Shaping an antibody against the quinol monooxygenase YgiN

Our starting design is an antibody Fv that reaches into the bacterial quinol monooxygenase YgiN with its long heavy CDR3 loop, while neighbouring loops rest on either side. Every structure and outcome here is a computed prediction, with no binding measurement behind it.

Target: MSEVHMVAVLYAKTGKEKELRNDLTVITEKSRKEEGNLEYDLFEDRNDPRRFVLIEHWRGATDQDRHHNQSDHIRHFHDNGDRNVERREAIYLLQKVV

Starting design: VH: QVQLQESGPGLVKPSETLSLTCTVSGGSISSGLNFWGWIRQPPGKGLEWIGSIFVGGYINYNPSLKSRVTISVDTSKNQFSLKMNSMTAADTAVYYCARDGEDYIPITISVNSQLFGYWGQGTLVTVSS VL: QSALTQPPSVSGAPGQRVAISCTGSSANIGARSNVHWYQQLPRTAPKLLIYGNSKRPSGVPDRFSGSQSGTSASLVITGLQPEDEADYFCQSFDTKVFAAVFGTGTKVTVL

Numbering is sequential along each chain. Antibody residues are marked heavy or light, and all others belong to the target.

Heavy I107 nestles among target L10, I27, L54 and F77, while the backbone of heavy CDR3 hydrogen-bonds to Q64, H78 and R88. On one flank, heavy F35, F54 and Y58 gather around target L93, on a strand. On the other, light CDR1 meets the polar helical residues Q70, D72 and R75. Each design is compared with the parent sequence, meaning the best one so far.

Problem: Is heavy F54→V with light S33→T affinity-enhancing, affinity-reducing or affinity-neutral?

Solution: Strongly affinity-reducing, by prediction. Heavy F54 covers target I91 and L93, whereas light S33 only grazes Q70. Valine may be too short to cover that hydrophobic patch, but the design cannot be placed reliably on the target, and the two effects cannot be separated.

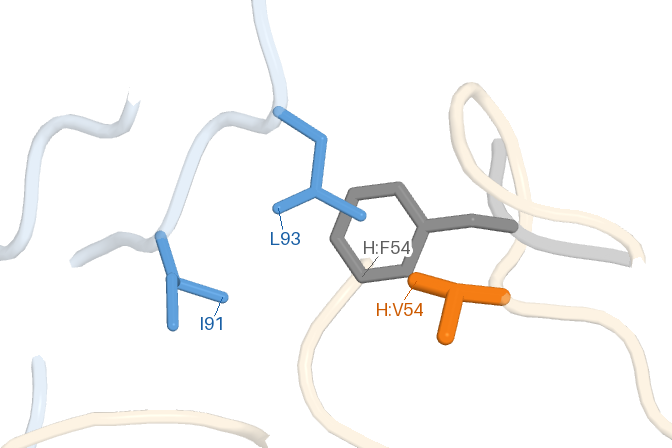
Heavy F54→V beside target I91 and L93, with the old side chain gray, the new one orange and target residues blue. The close-ups each come from a single predicted structure, whose polar contacts are dashed; the text counts only contacts that most of the models share.

Problem: What is your view, does heavy G32→P with heavy S110→A make the antibody stick better?

Solution: No, predicted binding is far worse. Heavy S110 hydrogen-bonds to target D65 and N69 in the parent sequence, and alanine lacks its hydroxyl. Proline could also strain the loop where heavy G32 brushes target I91. Without a dependable pose, both explanations remain inferences.

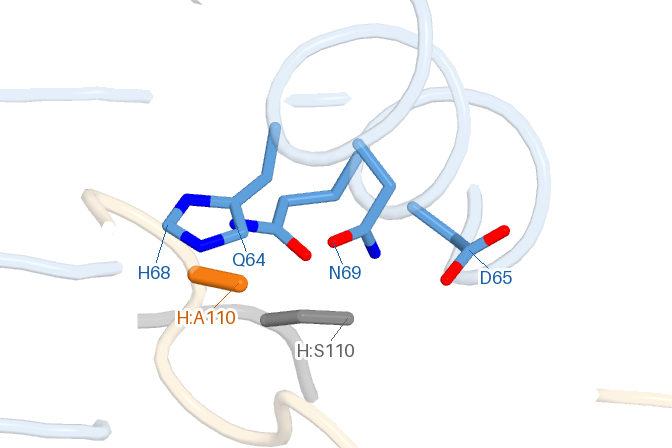
Heavy S110→A, overlaid on the parent pose, near target D65, H68 and N69.

Problem: Heavy F35→L with heavy P106→S would impair recognition of the target. True?

Solution: True, modelled recognition suffers greatly. Heavy F35 rests on target L93, and heavy P106 on H78 and R88. The new contacts are uncertain, but leucine offers less surface than phenylalanine, and serine may loosen a loop that proline holds in shape.

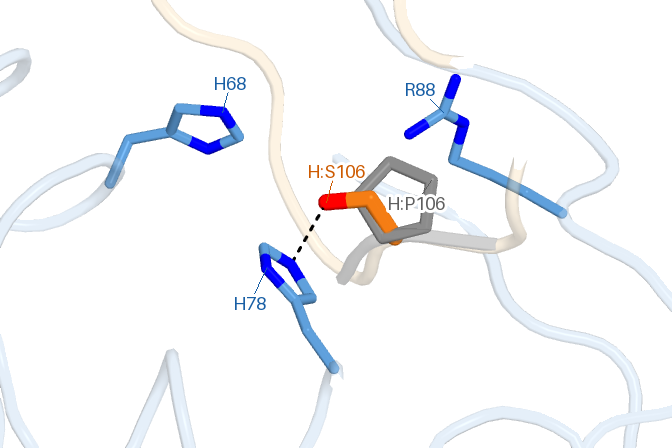
Heavy P106→S among target H68, H78 and R88.

Problem: Could light F93→E with light F98→H weaken the interaction?

Solution: Yes, it is expected to weaken it sharply. Light F93 lies against target D65, so glutamate could bring two negative charges together. Histidine also puts a more polar ring where light F98 meets target M1 and T62. No trustworthy pose emerges to check either idea.

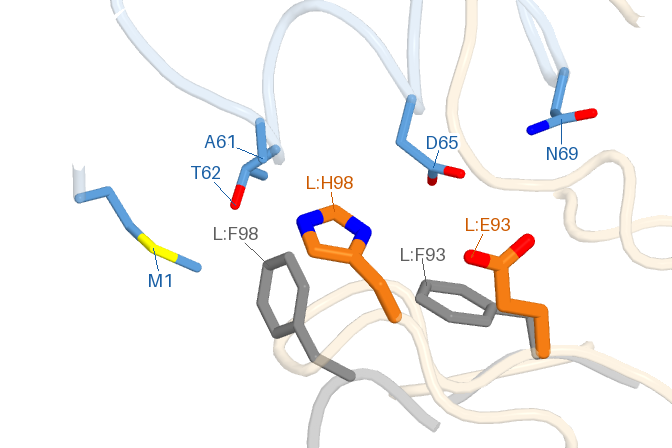
Light F93→E and F98→H, overlaid on the parent pose, near target M1, T62 and D65.

Problem: How does heavy I109→R with light R32→Q compare with the parent sequence?

Solution: It is predicted to underperform badly, and its placement is unresolved. Heavy I109 touches target I91 and L93, greasy neighbours that probably suit a charged arginine poorly. Glutamine, meanwhile, cannot reproduce the salt bridge from light R32 to target D72.

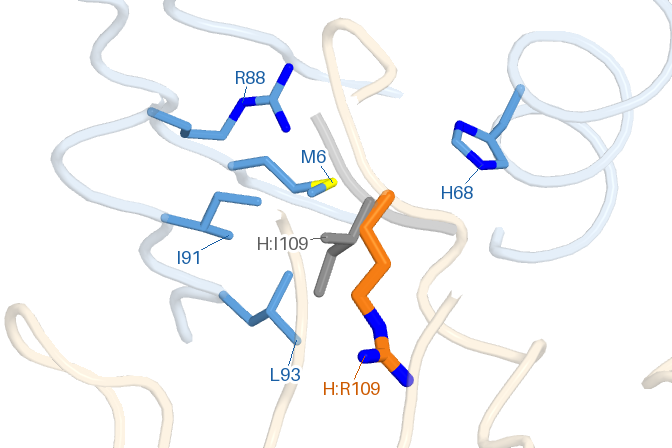
Heavy I109→R among target M6, R88, I91 and L93.

Problem: With heavy F54→E and light R32→D, does the antibody become less sticky?

Solution: Yes, much less sticky in the prediction, with no clear binding arrangement. One acid replaces the ring covering target I91 and L93, and the other replaces the positive partner of target D72. Lost hydrophobic contact and charge repulsion are both plausible costs.

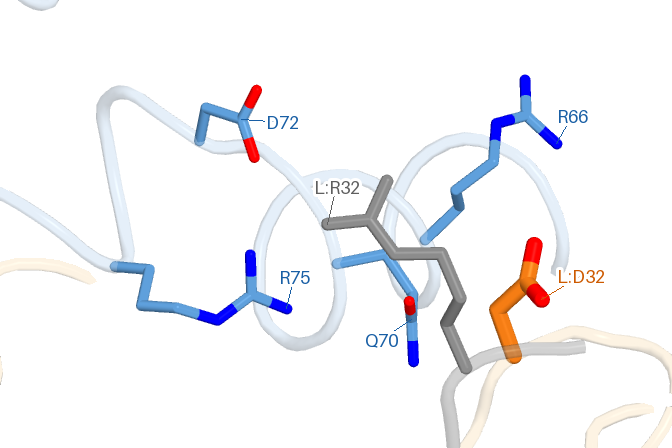
Light R32→D near target Q70, D72 and R75.

Problem: How would you categorise the effect on affinity of heavy Y104→G with heavy I109→P?

Solution: It is computed to be affinity-reducing. Glycine removes the ring that leans on target H78. Heavy I109 hydrogen-bonds through its backbone to target Q64, and proline may distort that stretch, though the resulting geometry is uncertain.

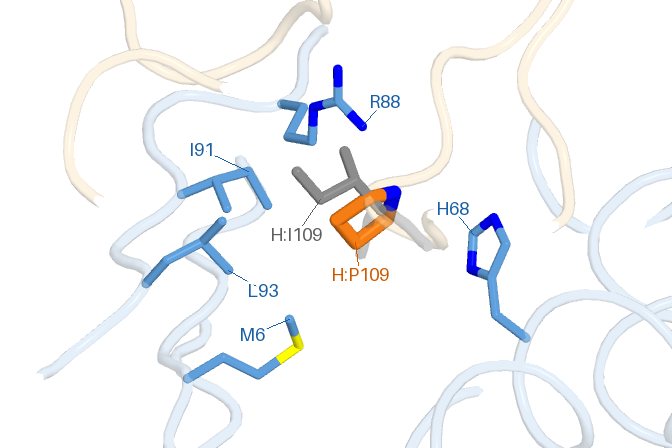
Heavy I109→P, overlaid on the parent pose, near target M6, I91 and L93.

Problem: Would you expect heavy F35→L with light T95→N to improve binding?

Solution: No, modelled binding is much worse, and no reliable pose appears. Light T95 only skims target D65 and Q70. Both designs carrying heavy F35→L fare poorly, which suggests that the ring against target L93 matters, although neither tests it alone.

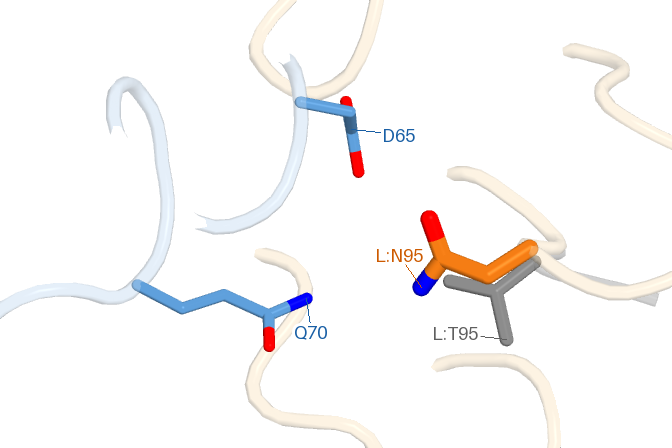
Light T95→N, overlaid on the parent pose, beside target D65 and Q70.

Problem: Heavy I105→G with light N34→D would impair recognition. True or false?

Solution: True, and severely, according to the prediction. Glycine strips away the side chain lying against target V85, R87 and R88. Light N34 hydrogen-bonds to target R75, and aspartate might seem a natural partner there, but the pair yields no credible pose in which to see a salt bridge.

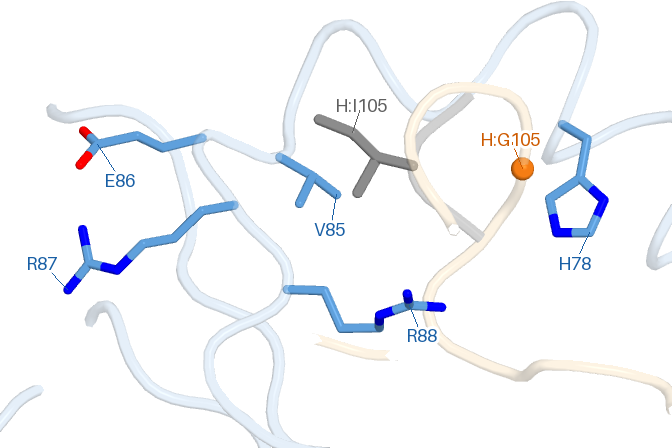
Heavy I105→G, overlaid on the parent pose, near target V85, R87 and R88.

Problem: Could light R32→K with light T95→I weaken the interaction?

Solution: Yes, a large weakening is predicted, with the new contacts undetermined. Lysine keeps the charge but may not bridge target D72 and the Q70 backbone as arginine does. Isoleucine also puts a nonpolar group near the polar D65 and Q70.

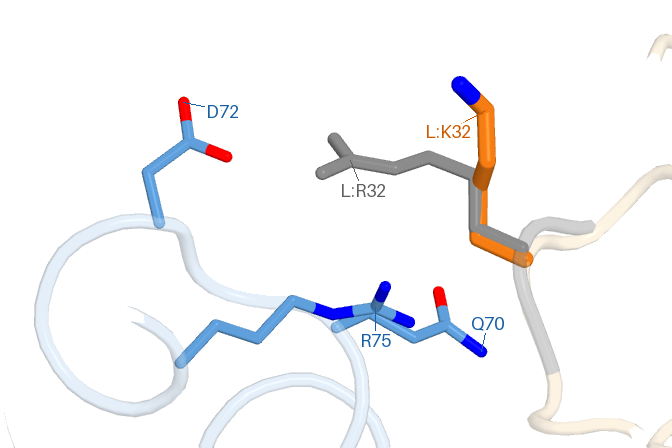
Light R32→K, overlaid on the parent pose, near target Q70, D72 and R75.

Problem: How do you rate light F93→T with light F98→W against the parent sequence?

Solution: It is expected to fall far short. The side chain against target D65 shrinks, while the one against M1 and T62 grows. Either might spoil the fit, but the modelled complex is too uncertain to say which.

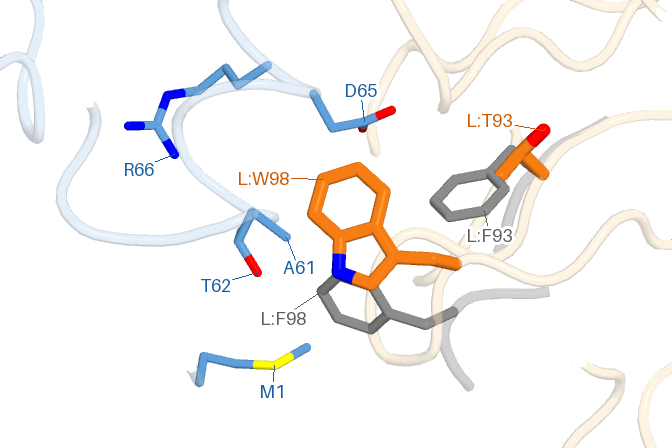
Light F93→T and F98→W, overlaid on the parent pose, near target M1, T62 and D65.

Problem: Tell me, does heavy S113→Y with light F98→V make the antibody less sticky?

Solution: Yes, far less sticky, as computed. Heavy S113 has no lasting target contact, yet a bulky tyrosine could crowd its loop. Valine removes the ring beside target M1 and T62. With no settled pose, the cause stays open, and the starting design remains the parent sequence.

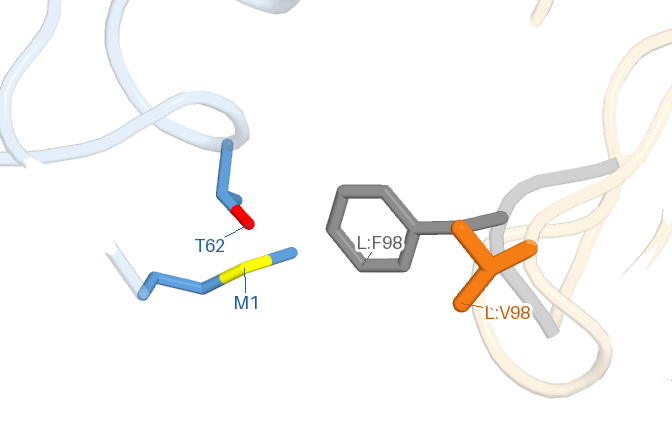
Light F98→V, overlaid on the parent pose, beside target M1 and T62.

Problem: Is heavy G101→A with heavy I105→F affinity-enhancing, affinity-reducing or affinity-neutral?

Solution: Strongly affinity-enhancing, by prediction. Where isoleucine lies along target V85, R87 and R88, heavy F105 instead presses against H68 and H78 and makes a backbone hydrogen bond to R88. Heavy P106 trades its contact with R88 for V85, light S33 gains a hydrogen bond to Q70, and heavy L33 loses its backbone bond to R88.

An aromatic ring plausibly suits the two histidines. Heavy position 101 makes no steady target contact before or after, but alanine could stiffen the loop, so the credit belongs to the pair. Both substitutions enter the parent sequence.

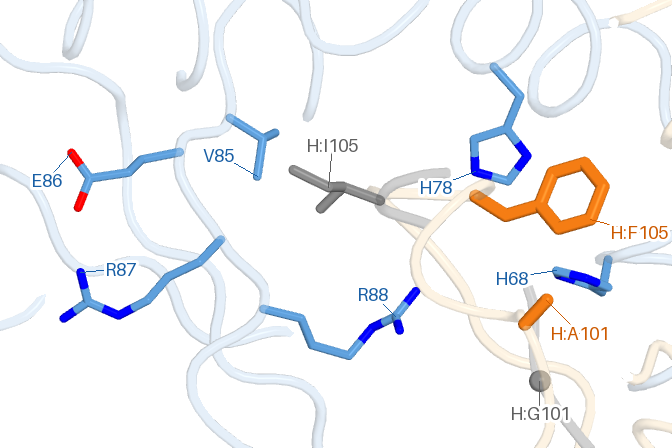
Heavy I105→F and G101→A with target H68, H78, V85 and R88.

Problem: In your view, does light A31→G with light S33→K make the antibody stick better?

Solution: Yes, predicted binding improves. Light A31 only brushes target Q70 in the current parent sequence, whereas glycine makes a backbone hydrogen bond to it, perhaps through greater backbone freedom. Light K33 lies against Q70 in place of serine's hydrogen bond.

Farther away, heavy I109 gains contact with target M6 and R88, and heavy N112 bonds to the A61 backbone, while light F98 lets go of A61 and T62. This suggests a resettling across the interface. Both substitutions are carried forward.

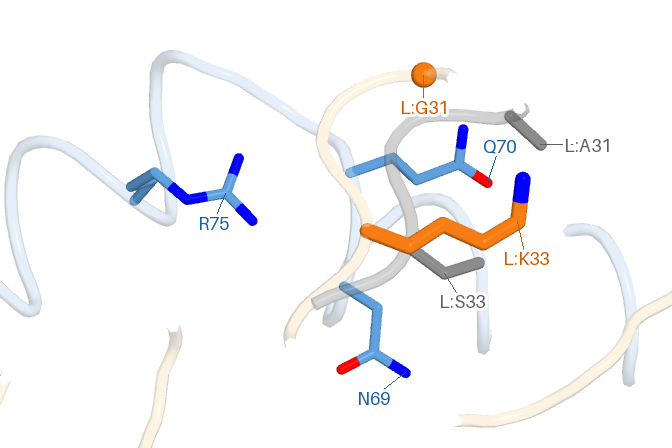
Light A31→G and S33→K near target N69, Q70 and R75.

Problem: Heavy E102→I with heavy I109→V would impair recognition. True?

Solution: True, predicted recognition is greatly impaired. Heavy I102 loses glutamate's hydrogen bond to target H68 and scarcely reaches R88. Heavy V109 keeps the backbone bond to Q64 and the contact with I91, but no longer meets M6 or R88.

Heavy F35 also leaves target L93, heavy P106 leaves V85, and heavy I107 loses its backbone bond to H78. A new hydrogen bond from light K33 to Q70 and contact between light F98 and T62 apparently cannot compensate. The parent sequence stands.

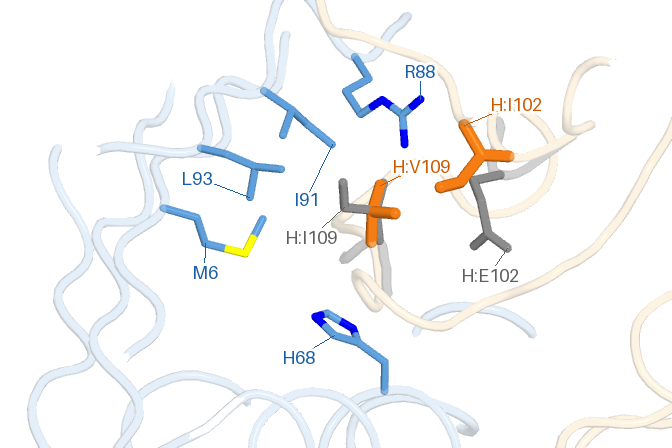
Heavy E102→I and I109→V with target M6, H68, R88 and I91.

Problem: Could heavy T108→S with light V97→L weaken the interaction?

Solution: Unlikely; it is predicted to stay similar. Heavy T108 touches target H67 and I74 and hydrogen-bonds to H68. Serine gives these up, bonds to E56 instead and keeps the backbone bond to R88. Heavy L33 regains its own bond to R88, while heavy F105, P106 and I109 lose contact with target H68, V85 and M6, respectively. Light position 97 has no steady target contact either way. Gains and losses seem to balance, and neither substitution is kept.

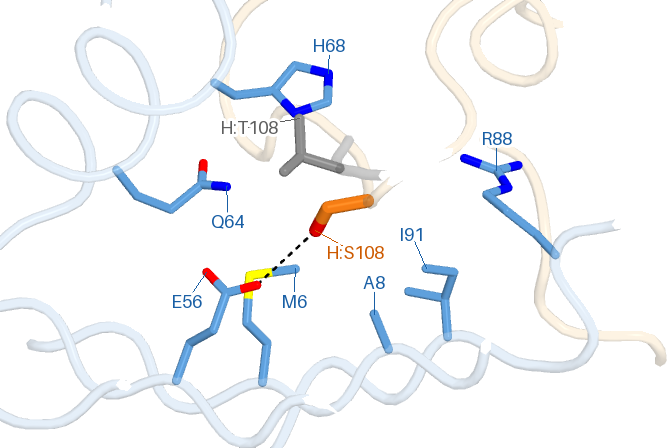
Heavy T108→S among target M6, E56, H68 and R88.

The best design overall carries heavy G101→A and I105→F with light A31→G and S33→K, and is predicted to bind far better than the start, in a well-defined pose.

Final design: VH: QVQLQESGPGLVKPSETLSLTCTVSGGSISSGLNFWGWIRQPPGKGLEWIGSIFVGGYINYNPSLKSRVTISVDTSKNQFSLKMNSMTAADTAVYYCARDAEDYFPITISVNSQLFGYWGQGTLVTVSS VL: QSALTQPPSVSGAPGQRVAISCTGSSANIGGRKNVHWYQQLPRTAPKLLIYGNSKRPSGVPDRFSGSQSGTSASLVITGLQPEDEADYFCQSFDTKVFAAVFGTGTKVTVL

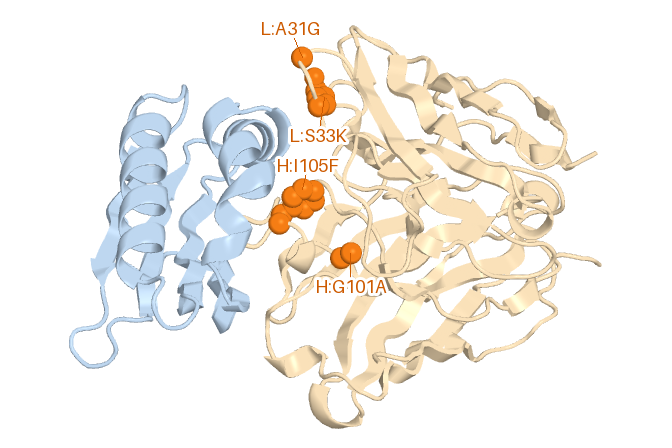
The final complex, with the target pale blue, the antibody pale orange and side chains that differ from the start as orange spheres.

What, then, does YgiN want from a binder? The predictions favor a heavy CDR3 held by backbone hydrogen bonds to target Q64, H78 and R88, with ample hydrophobic side chains: aromatic heavy F105 against H68 and H78, heavy I107 against I27 and F77, and heavy I109 reaching M6 and I91. They also favor keeping the aromatic heavy F35 and F54 over target L93.

The target's polar helical surface is matched by hydrogen-bonding partners: heavy E102 for H68, heavy S110 and S113 for D65, the light G31 backbone for Q70, and light N34 for N69 and R75. Heavy position 108 appears to accept either threonine or serine.

Because the substitutions come in pairs, warnings about single positions are inferences. Still, the predictions argue against shrinking or charging the hydrophobic contacts, introducing glycine or proline into heavy CDR3, and removing its polar partners. Every design replacing light R32, F93 or F98 also fares poorly, although the final contacts do not explain a need for those two rings.